Side-chain substitutions in a minibinder against a HicB antitoxin

The starting design was a 63-residue helical minibinder that laid its second and third helices against a type II toxin-antitoxin system HicB family antitoxin from Lactiplantibacillus.

Target sequence: MKHDLAIYPAIFEPTDGLIMVSFPDVPAVHTFGDNDVEATLMATDALALALYGESRPKPSAVADVQLKANQYLVMITVDMDEARRKITRPTVRKNVTIPADLEILARKQGLNFSEVLTKALRTQLHA

Starting binder sequence: SVDIEGLSLEELRELNEEYVPRIRSPEIKDWVRAAWRNAEGNLEAARRVLESVRRYVERKEAQ

The predicted pose of the binder on its target:
Amino acid sequence: MKHDLAIYPAIFEPTDGLIMVSFPDVPAVHTFGDNDVEATLMATDALALALYGESRPKPSAVADVQLKANQYLVMITVDMDEARRKITRPTVRKNVTIPADLEILARKQGLNFSEVLTKALRTQLHA
Amino acid sequence: SVDIEGLSLEELRELNEEYVPRIRSPEIKDWVRAAWRNAEGNLEAARRVLESVRRYVERKEAQ
């Protein structure tokens, strides 16, 4: 089974006892950690949250990332299937009936029925 | 110290607003705000950010 992986370069910068993390391809994402391991875990979480439900920018090639003297690059990998499970709020199971022609078309496009239904409900409920 | 694990998202937001002014570095303050903004819609992520902020603030104040 194929995993939906999102892989982006992150810039790590030690500053004042923290490691500051930014993403050249996702400029709104900033995070930090006490050390490389924590900063990596925080970067993975922050990237997952920023990409969740969004179209994904093209990752920069490593060679194209400009680094200052006190910075280093870490490639951050997010399993987006796992991230969607971890970010998901508590859910309930509901049995529904839909027209068969719609089921066939949705299956051919690879649509996730729960995601489609949830988005429609949020829109109608202003939630 | 406050038990972050039991707080709601709104309580975590209020606690973050209490910690941020205690950060002396304008650069780090801005990064903490950005990290919070990214995490604030998810309870577990918001808790992790706030735990890191608390550790940083308390470390600096102990020095």
């Amino acid at each position: 089974m194929k995993h939906d992986l999102a892989i982006y370069p992150a810039i790590f910068e030690p500053t004042d006892g923290l490691i500051m993390v930014s993403f050249p391809d996702v400029p709104a994402v900033h995070t930090f950690g006490d050390n490389d391991v924590e900063a990596t875990l925080m970067a993975t979480d922050a990237l997952a949250l920023a990409l969740y439900g969004e179209s994904r920018p093209k990752p920069s090639a490593v060679a194209d990332v400009q680094l200052k003297a006190n910075q280093y690059l870490v490639m951050i990998t997010v399993d987006m299937d796992e991230a969607r499970r971890k970010i998901t709020r508590p859910t309930v199971r509901k049995n529904v009936t839909i027209p068969a022609d719609l089921e066939i078309l949705a299956r051919k496009q690879g649509l996730n029925f729960s995601e489609v239904l949830t988005k429609a409900l949020r829109t109608q409920l202003h939630a | 110290s406050v038990d972050i694990e039991g707080l709601s998202l709104e309580e975590l937001r209020e606690l973050n607003e209490e910690y941020v002014p205690r950060i002396r570095s304008p650069e780090i303050k801005d990064w903490v705000r950005a990290a919070w903004r990214n995490a604030e819609g998810n309870l577990e992520a918001a808790r992790r950010v706030l735990e890191s902020v608390r550790r940083y603030v308390e470390r600096k104040e102990a020095q």

On the binder's second helix, I28 and W31 lay against the target's strands around M20, V32 and A35 rested on target F32, and N38 reached target A46. Along the third helix, R48, R55, R59 and K60 formed salt bridges with acidic target residues, while Y56 met target D16 and L18. All structures, and all judgments of whether binding rose, fell or held, were computed rather than measured. Each mutant was made from the running best and compared with it.

Under S25->N + I28->V, the interface was predicted to become stronger. In a binder loop, S25 had made no lasting contact, whereas asparagine lay against target D16 and hydrogen-bonded to it. The smaller V28 only grazed target D16, L18 and M20, where isoleucine had packed. The new hydrogen bond may have outweighed the lost packing, although neither substitution was tested alone. Both were carried forward.

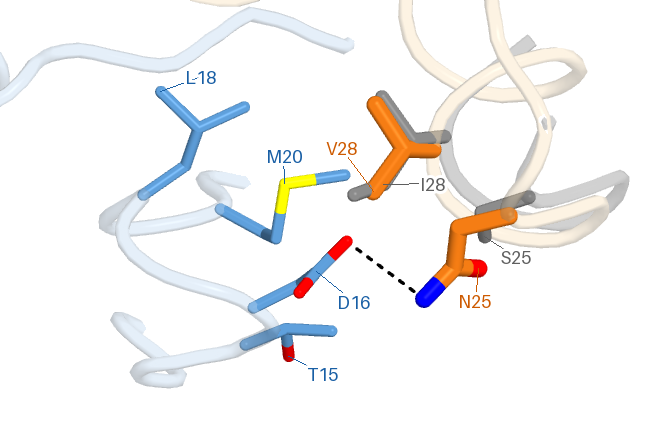
S25->N and I28->V, with old side chains in gray, new ones in orange, and target T15, D16, L18 and M20 in blue. Throughout, dashed lines are the polar contacts of just the one model drawn; some don't hold up in repeat predictions, and the text doesn't count them.

For predicted binding to the target, A39->I was harmful. Isoleucine on the second helix packed against target L49, which alanine had hardly reached, but neighboring binder N38 left target A46 for the backbone of target A28 and H30. The added bulk may have displaced that neighbor, and alanine was kept.

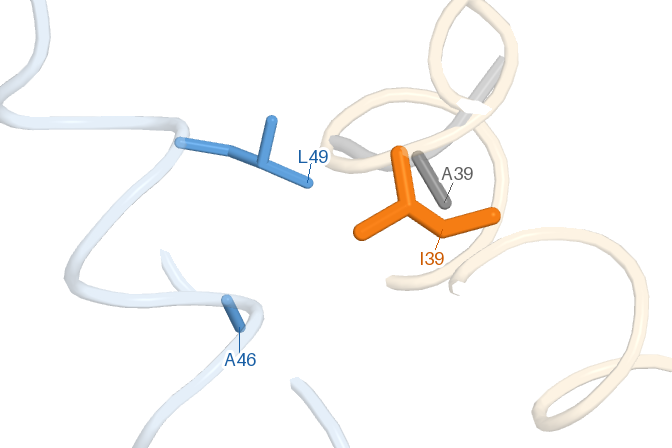
A39->I beside target A46 and L49.

Applied to the running best, R48->H + R55->L was predicted to disfavor binding strongly. H48 still lay on target M42 but lost the salt bridge to D45, and L55 gave up the bridges to target D34 and E38. Neither replacement offers arginine's reach or dependable positive charge, a likely handicap on this acidic surface. The mutant was discarded.

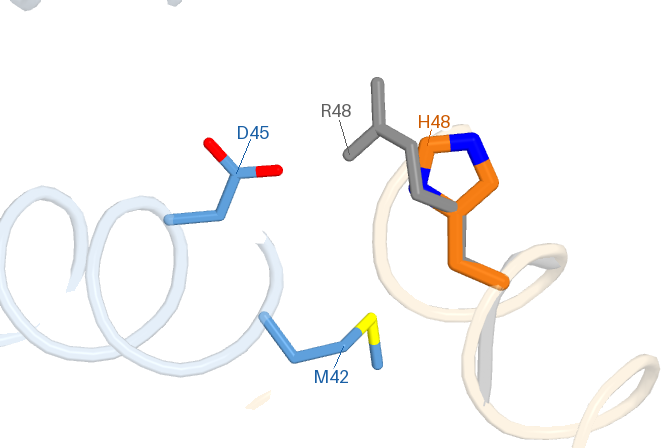
R48->H near target M42 and D45, with the old binder laid onto the new pose.

Under R48->W + Y56->L, the modelled interface became far weaker, and the pair was dropped. The substitutions removed an arginine paired with target D45 and a tyrosine hydrogen-bonded to target D16. The mutant could not be placed reliably on the target, so the contacts of its new side chains remained unknown.

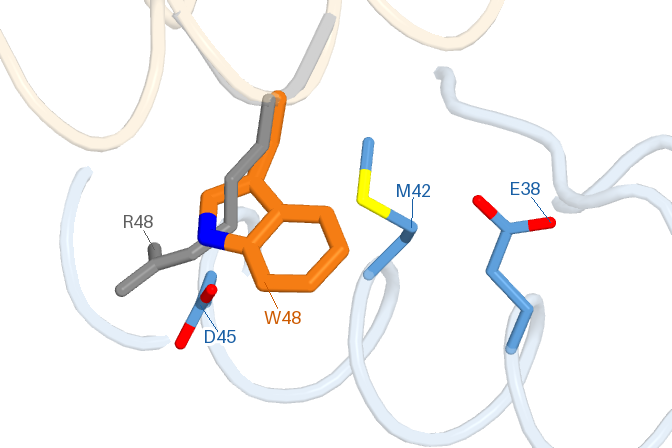
R48->W near target E38, M42 and D45, with the mutant laid onto the earlier design's pose.

For binding, W31->F + R48->N was computed to be inconsequential. Phenylalanine preserved packing on target M20 and H30 but lost tryptophan's other contacts, including hydrogen bonds to the target backbone at V21 and T31. N48 touched target M42 without bridging to D45. Those polar links appeared dispensable, but with no gain the running best stood.

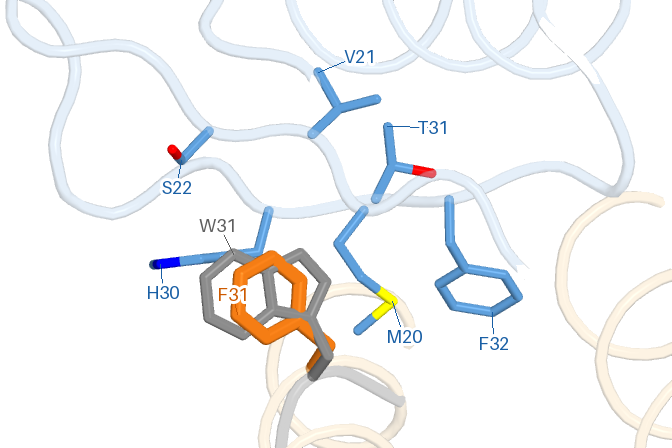
W31->F among target M20, V21, S22, H30, T31 and F32.

Applied to the running best, W31->T + Y56->N disfavored predicted binding and was set aside. Threonine touched target M20, T31 and F32 without tryptophan's backbone hydrogen bonds, while N56 retained target L18 but lost D16. Binder N25 and R59 also lost hydrogen bonds to target D16 and G17, suggesting a loosened hold on that loop.

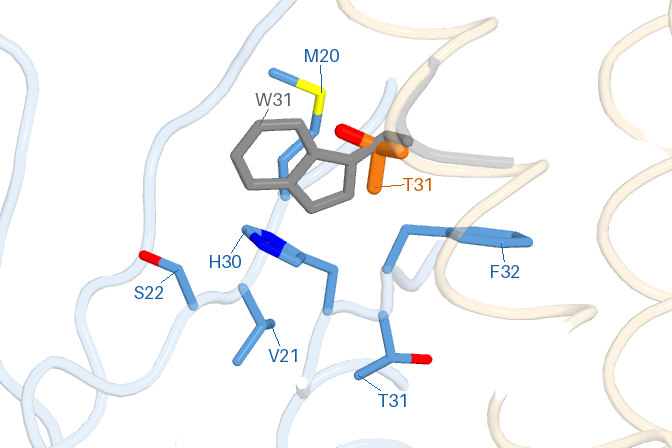
W31->T among target M20, V21, S22, H30, T31 and F32.

Under Y56->V alone, the interface was predicted to become much weaker. Valine still reached target L18, but tyrosine's packing and hydrogen bond with target D16 disappeared, as did the bond from binder R59 to target G17. A long ring with a polar tip seemed suited to spanning the greasy strand and the acidic loop, and tyrosine stayed.

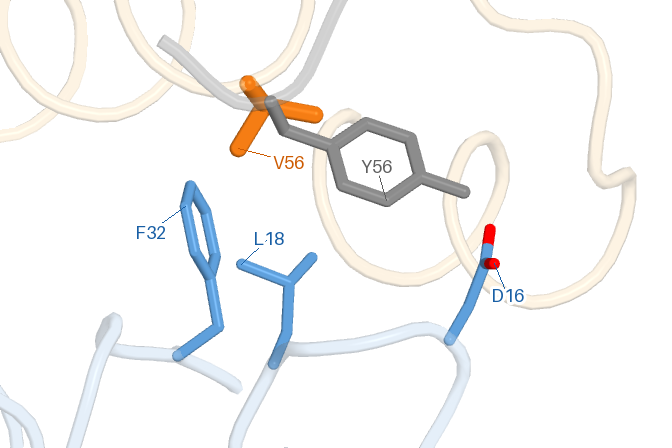
Y56->V beside target D16, L18 and F32.

For modelled binding, A35->F was very harmful and was rejected. Alanine had fitted against target F32, whereas the new ring merely brushed target H30 and T31, and binder N38 lost its hold on target A46. The second helix probably lay too close to the target here to admit a large side chain.

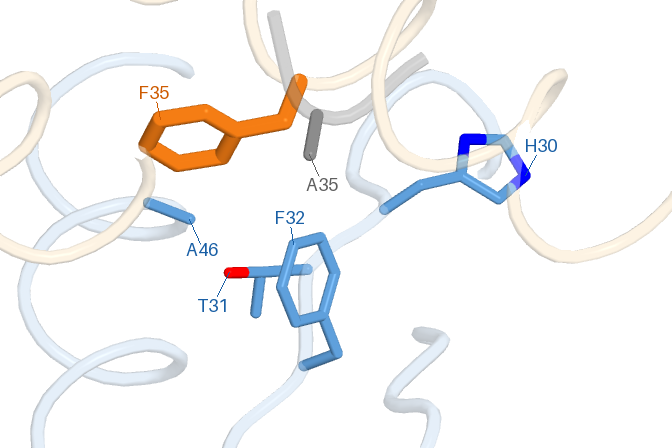
A35->F with target H30, T31, F32 and A46.

Applied to the running best, N38->E + R55->Q was expected to disfavor binding. The binder's new glutamate contacted target V29 in place of A46, and neutral Q55 lost the salt bridges to target D34 and E38. Both substitutions made the binder more negative against an acidic partner, so either could have contributed. Neither was kept.

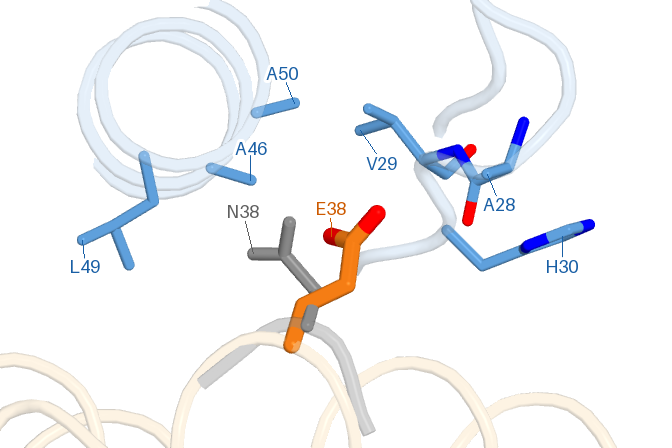
N38->E amid target A28, V29, H30, A46, L49 and A50.

Under A34->Y + R55->H, the computed interface became far weaker. Tyrosine on the second helix rested on target H30, as alanine had, while H55 scarcely reached target D34 and formed neither of arginine's bridges. Lost charge pairing was again a plausible cause, though tyrosine's bulk could not be excluded. The running best was unchanged.

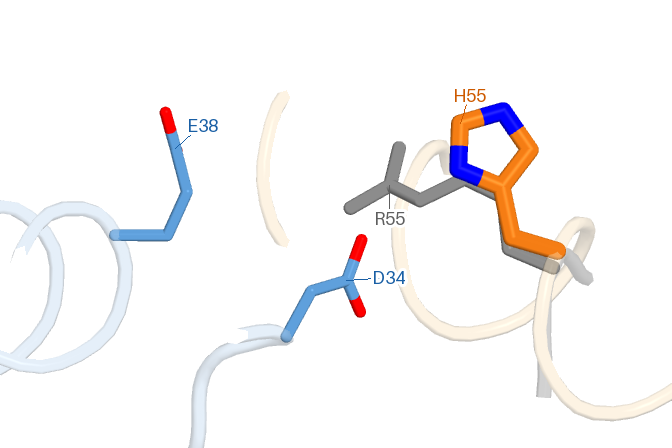
R55->H opposite target D34 and E38.

For binding to the target, N25->K + R55->F was predicted to be very harmful. Lysine replaced the hydrogen bond to target D16 with a salt bridge. F55, however, lost both of arginine's bridges, and binder R59 lost its own to target D34. One new ion pair apparently could not offset those losses, and the mutant was dropped.

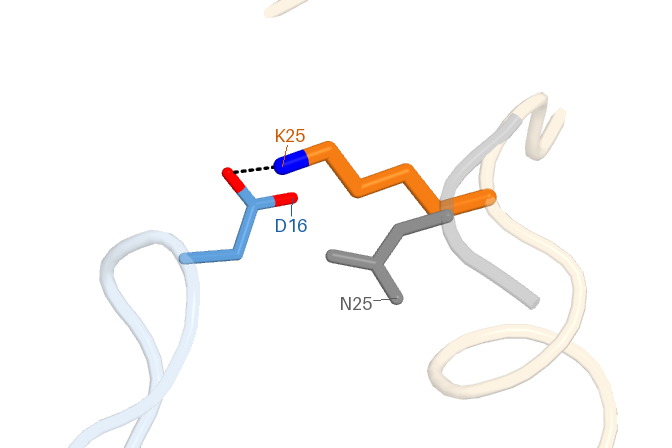
N25->K next to target D16.

Applied to the running best, R48->G was binding-neutral in the prediction and was not adopted. Glycine surrendered the bridge to target D45 and most of the contact with M42. This single substitution suggested that R48 contributed little, and that the earlier losses in pairs involving it owed more to positions 55 and 56.

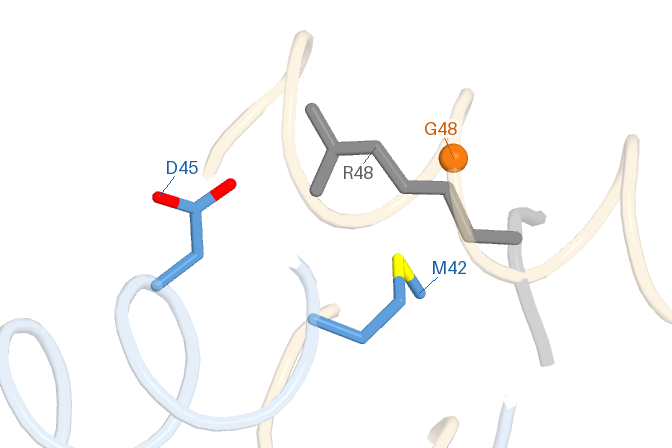
R48->G near target M42 and D45.

Under S52->R, the predicted interface became stronger. Serine on the third helix had touched only target F32. Arginine kept that contact, extended across target E38 and M42, and formed a salt bridge with that glutamate. Its long aliphatic stem and charged tip seemed to suit a hydrophobic patch bordered by acid. This mutant became the running best.

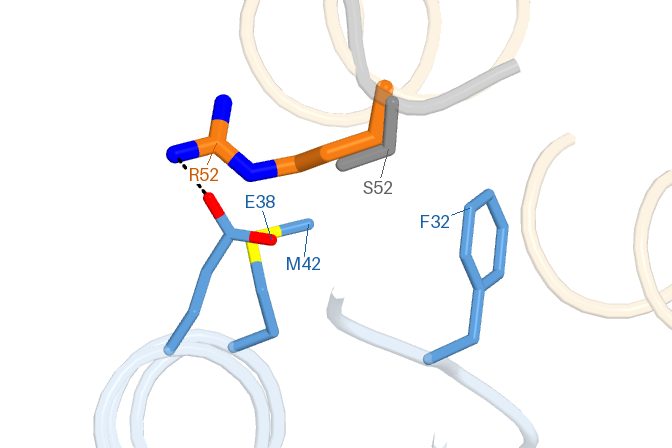
S52->R with target F32, E38 and M42.

For predicted binding, L7->W + W31->L was inconsequential, and neither substitution was retained. Binder loop position 7 had no persistent target contact with either side chain. L31 lost tryptophan's backbone hydrogen bonds but covered target M20, H30, T31 and F32, again suggesting that hydrophobic packing was enough here.

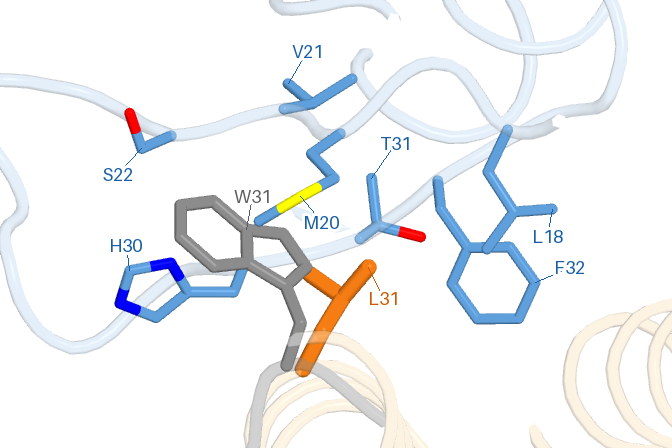
W31->L among target L18, M20, V21, S22, H30, T31 and F32.

Applied to the running best, N25->E + R55->Y strongly disfavored modelled binding and was discarded. Glutamate put a negative charge beside target D16, where asparagine had made a hydrogen bond. Tyrosine leaned on target D34 but could not replace arginine's salt bridges. Repulsion and lost attraction may both have mattered, even though binder R52 took over a bridge to target D34 from R59.

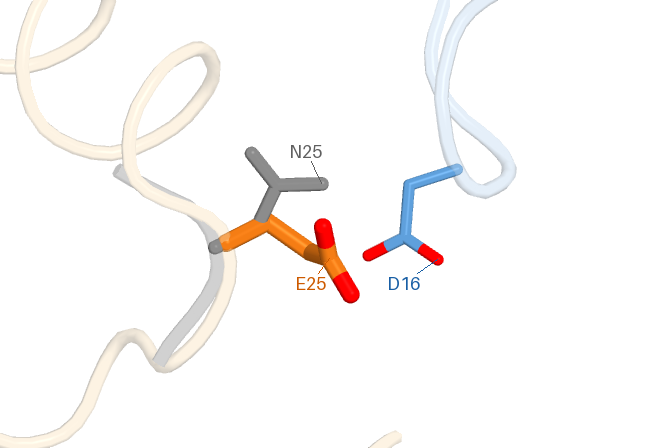
N25->E next to target D16.

Under N38->F + V53->T, the interface was computed to become stronger. Where asparagine had touched only target A46, phenylalanine spread over target V29, A46, L49 and A50, a nonpolar patch well suited to a ring. On the third helix, T53 largely withdrew from target F32, while binder V49 gained contact with it. The ring was the likelier source of the gain, but the substitutions were not separated. Both were carried forward.

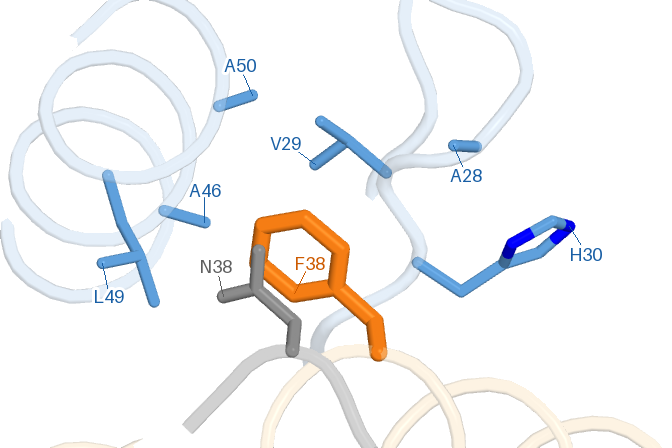
N38->F amid target A28, V29, H30, A46, L49 and A50.

For binding, F38->L + R48->E was predicted to make little difference and was not kept. Leucine lost target L49 but still covered V29, A46 and A50. E48 faced target D45 with a like charge instead of a salt bridge, and binder R52 lost its bridge to target E38. New hydrogen bonds from binder W31 and R52 may have compensated, though the contacts did not fully explain the tolerance.

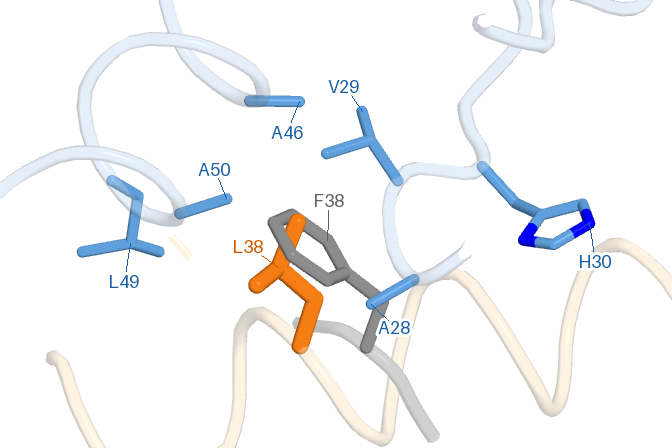
F38->L amid target A28, V29, H30, A46, L49 and A50.

Applied to the running best, N25->R was expected to be binding-neutral. Arginine stayed against target D16 and exchanged the hydrogen bond for a salt bridge. Either kind of polar partner seemed to serve this aspartate about equally, and asparagine remained.

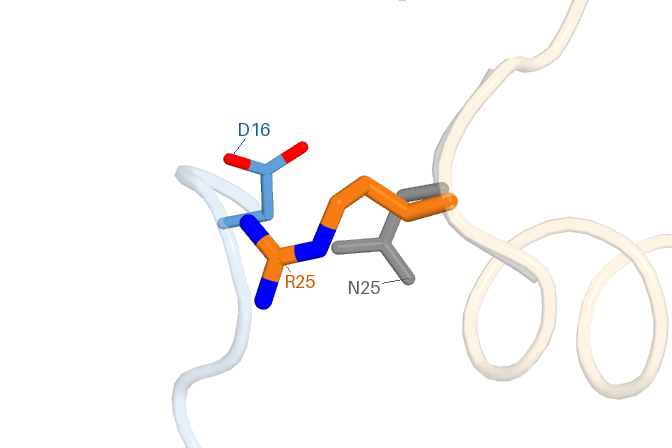
N25->R next to target D16.

Under V20->A + R48->K, the predicted interface became neither stronger nor weaker. Position 20, on the binder's first helix, held no lasting target contact before or after. Lysine reproduced arginine's packing on target M42 and its bridge to D45, as befits a conservative exchange. The running best was retained.

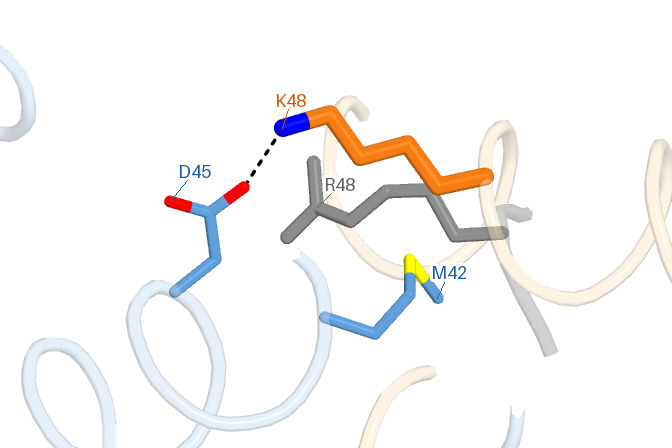
V20->A + R48->K at binder position 48, near target M42 and D45.

The best design overall carried S25->N + I28->V + N38->F + S52->R + V53->T. It was predicted to bind far better than the starting design, and its interface was modelled with confidence.

Final binder sequence: SVDIEGLSLEELRELNEEYVPRIRNPEVKDWVRAAWRFAEGNLEAARRVLERTRRYVERKEAQ

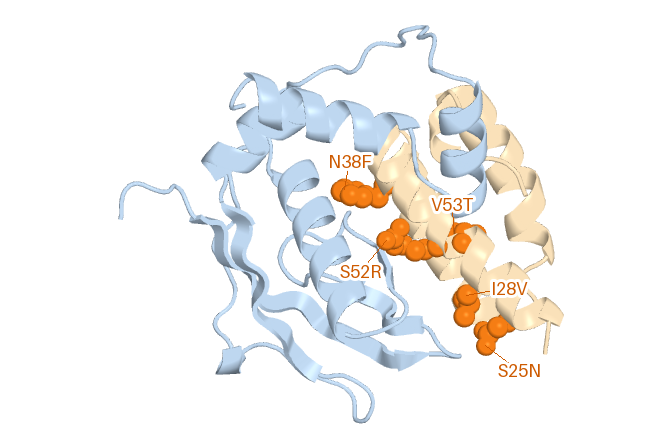
The final complex, with the target in pale blue, the binder in pale orange, and side chains that differ from the start as orange spheres.

Against this target, the predictions favored a hydrophobic center flanked by positive charge. On the binder's third helix, they favored arginine at 52, lying across target F32 and M42 to reach E38, arginine at 55, bridging target D34 and E38, and tyrosine at 56, joining target D16 and L18. Every mutant lacking R55 fared worse, although each carried a second substitution. Binder R59 and K60 added salt bridges but were never varied, while position 48 tolerated even glycine or glutamate.

On the binder's second helix, the predictions favored a nonpolar side chain such as phenylalanine or leucine at 38, facing the patch around target V29 and A46. They accepted tryptophan, phenylalanine or leucine at 31, over target M20 and H30, and asparagine or arginine at loop position 25, beside target D16. They argued against bulk at binder positions 35 and 39, a shorter side chain at 56, loss of the positive charge at 55 and, less certainly, an acidic residue at 25 or 38.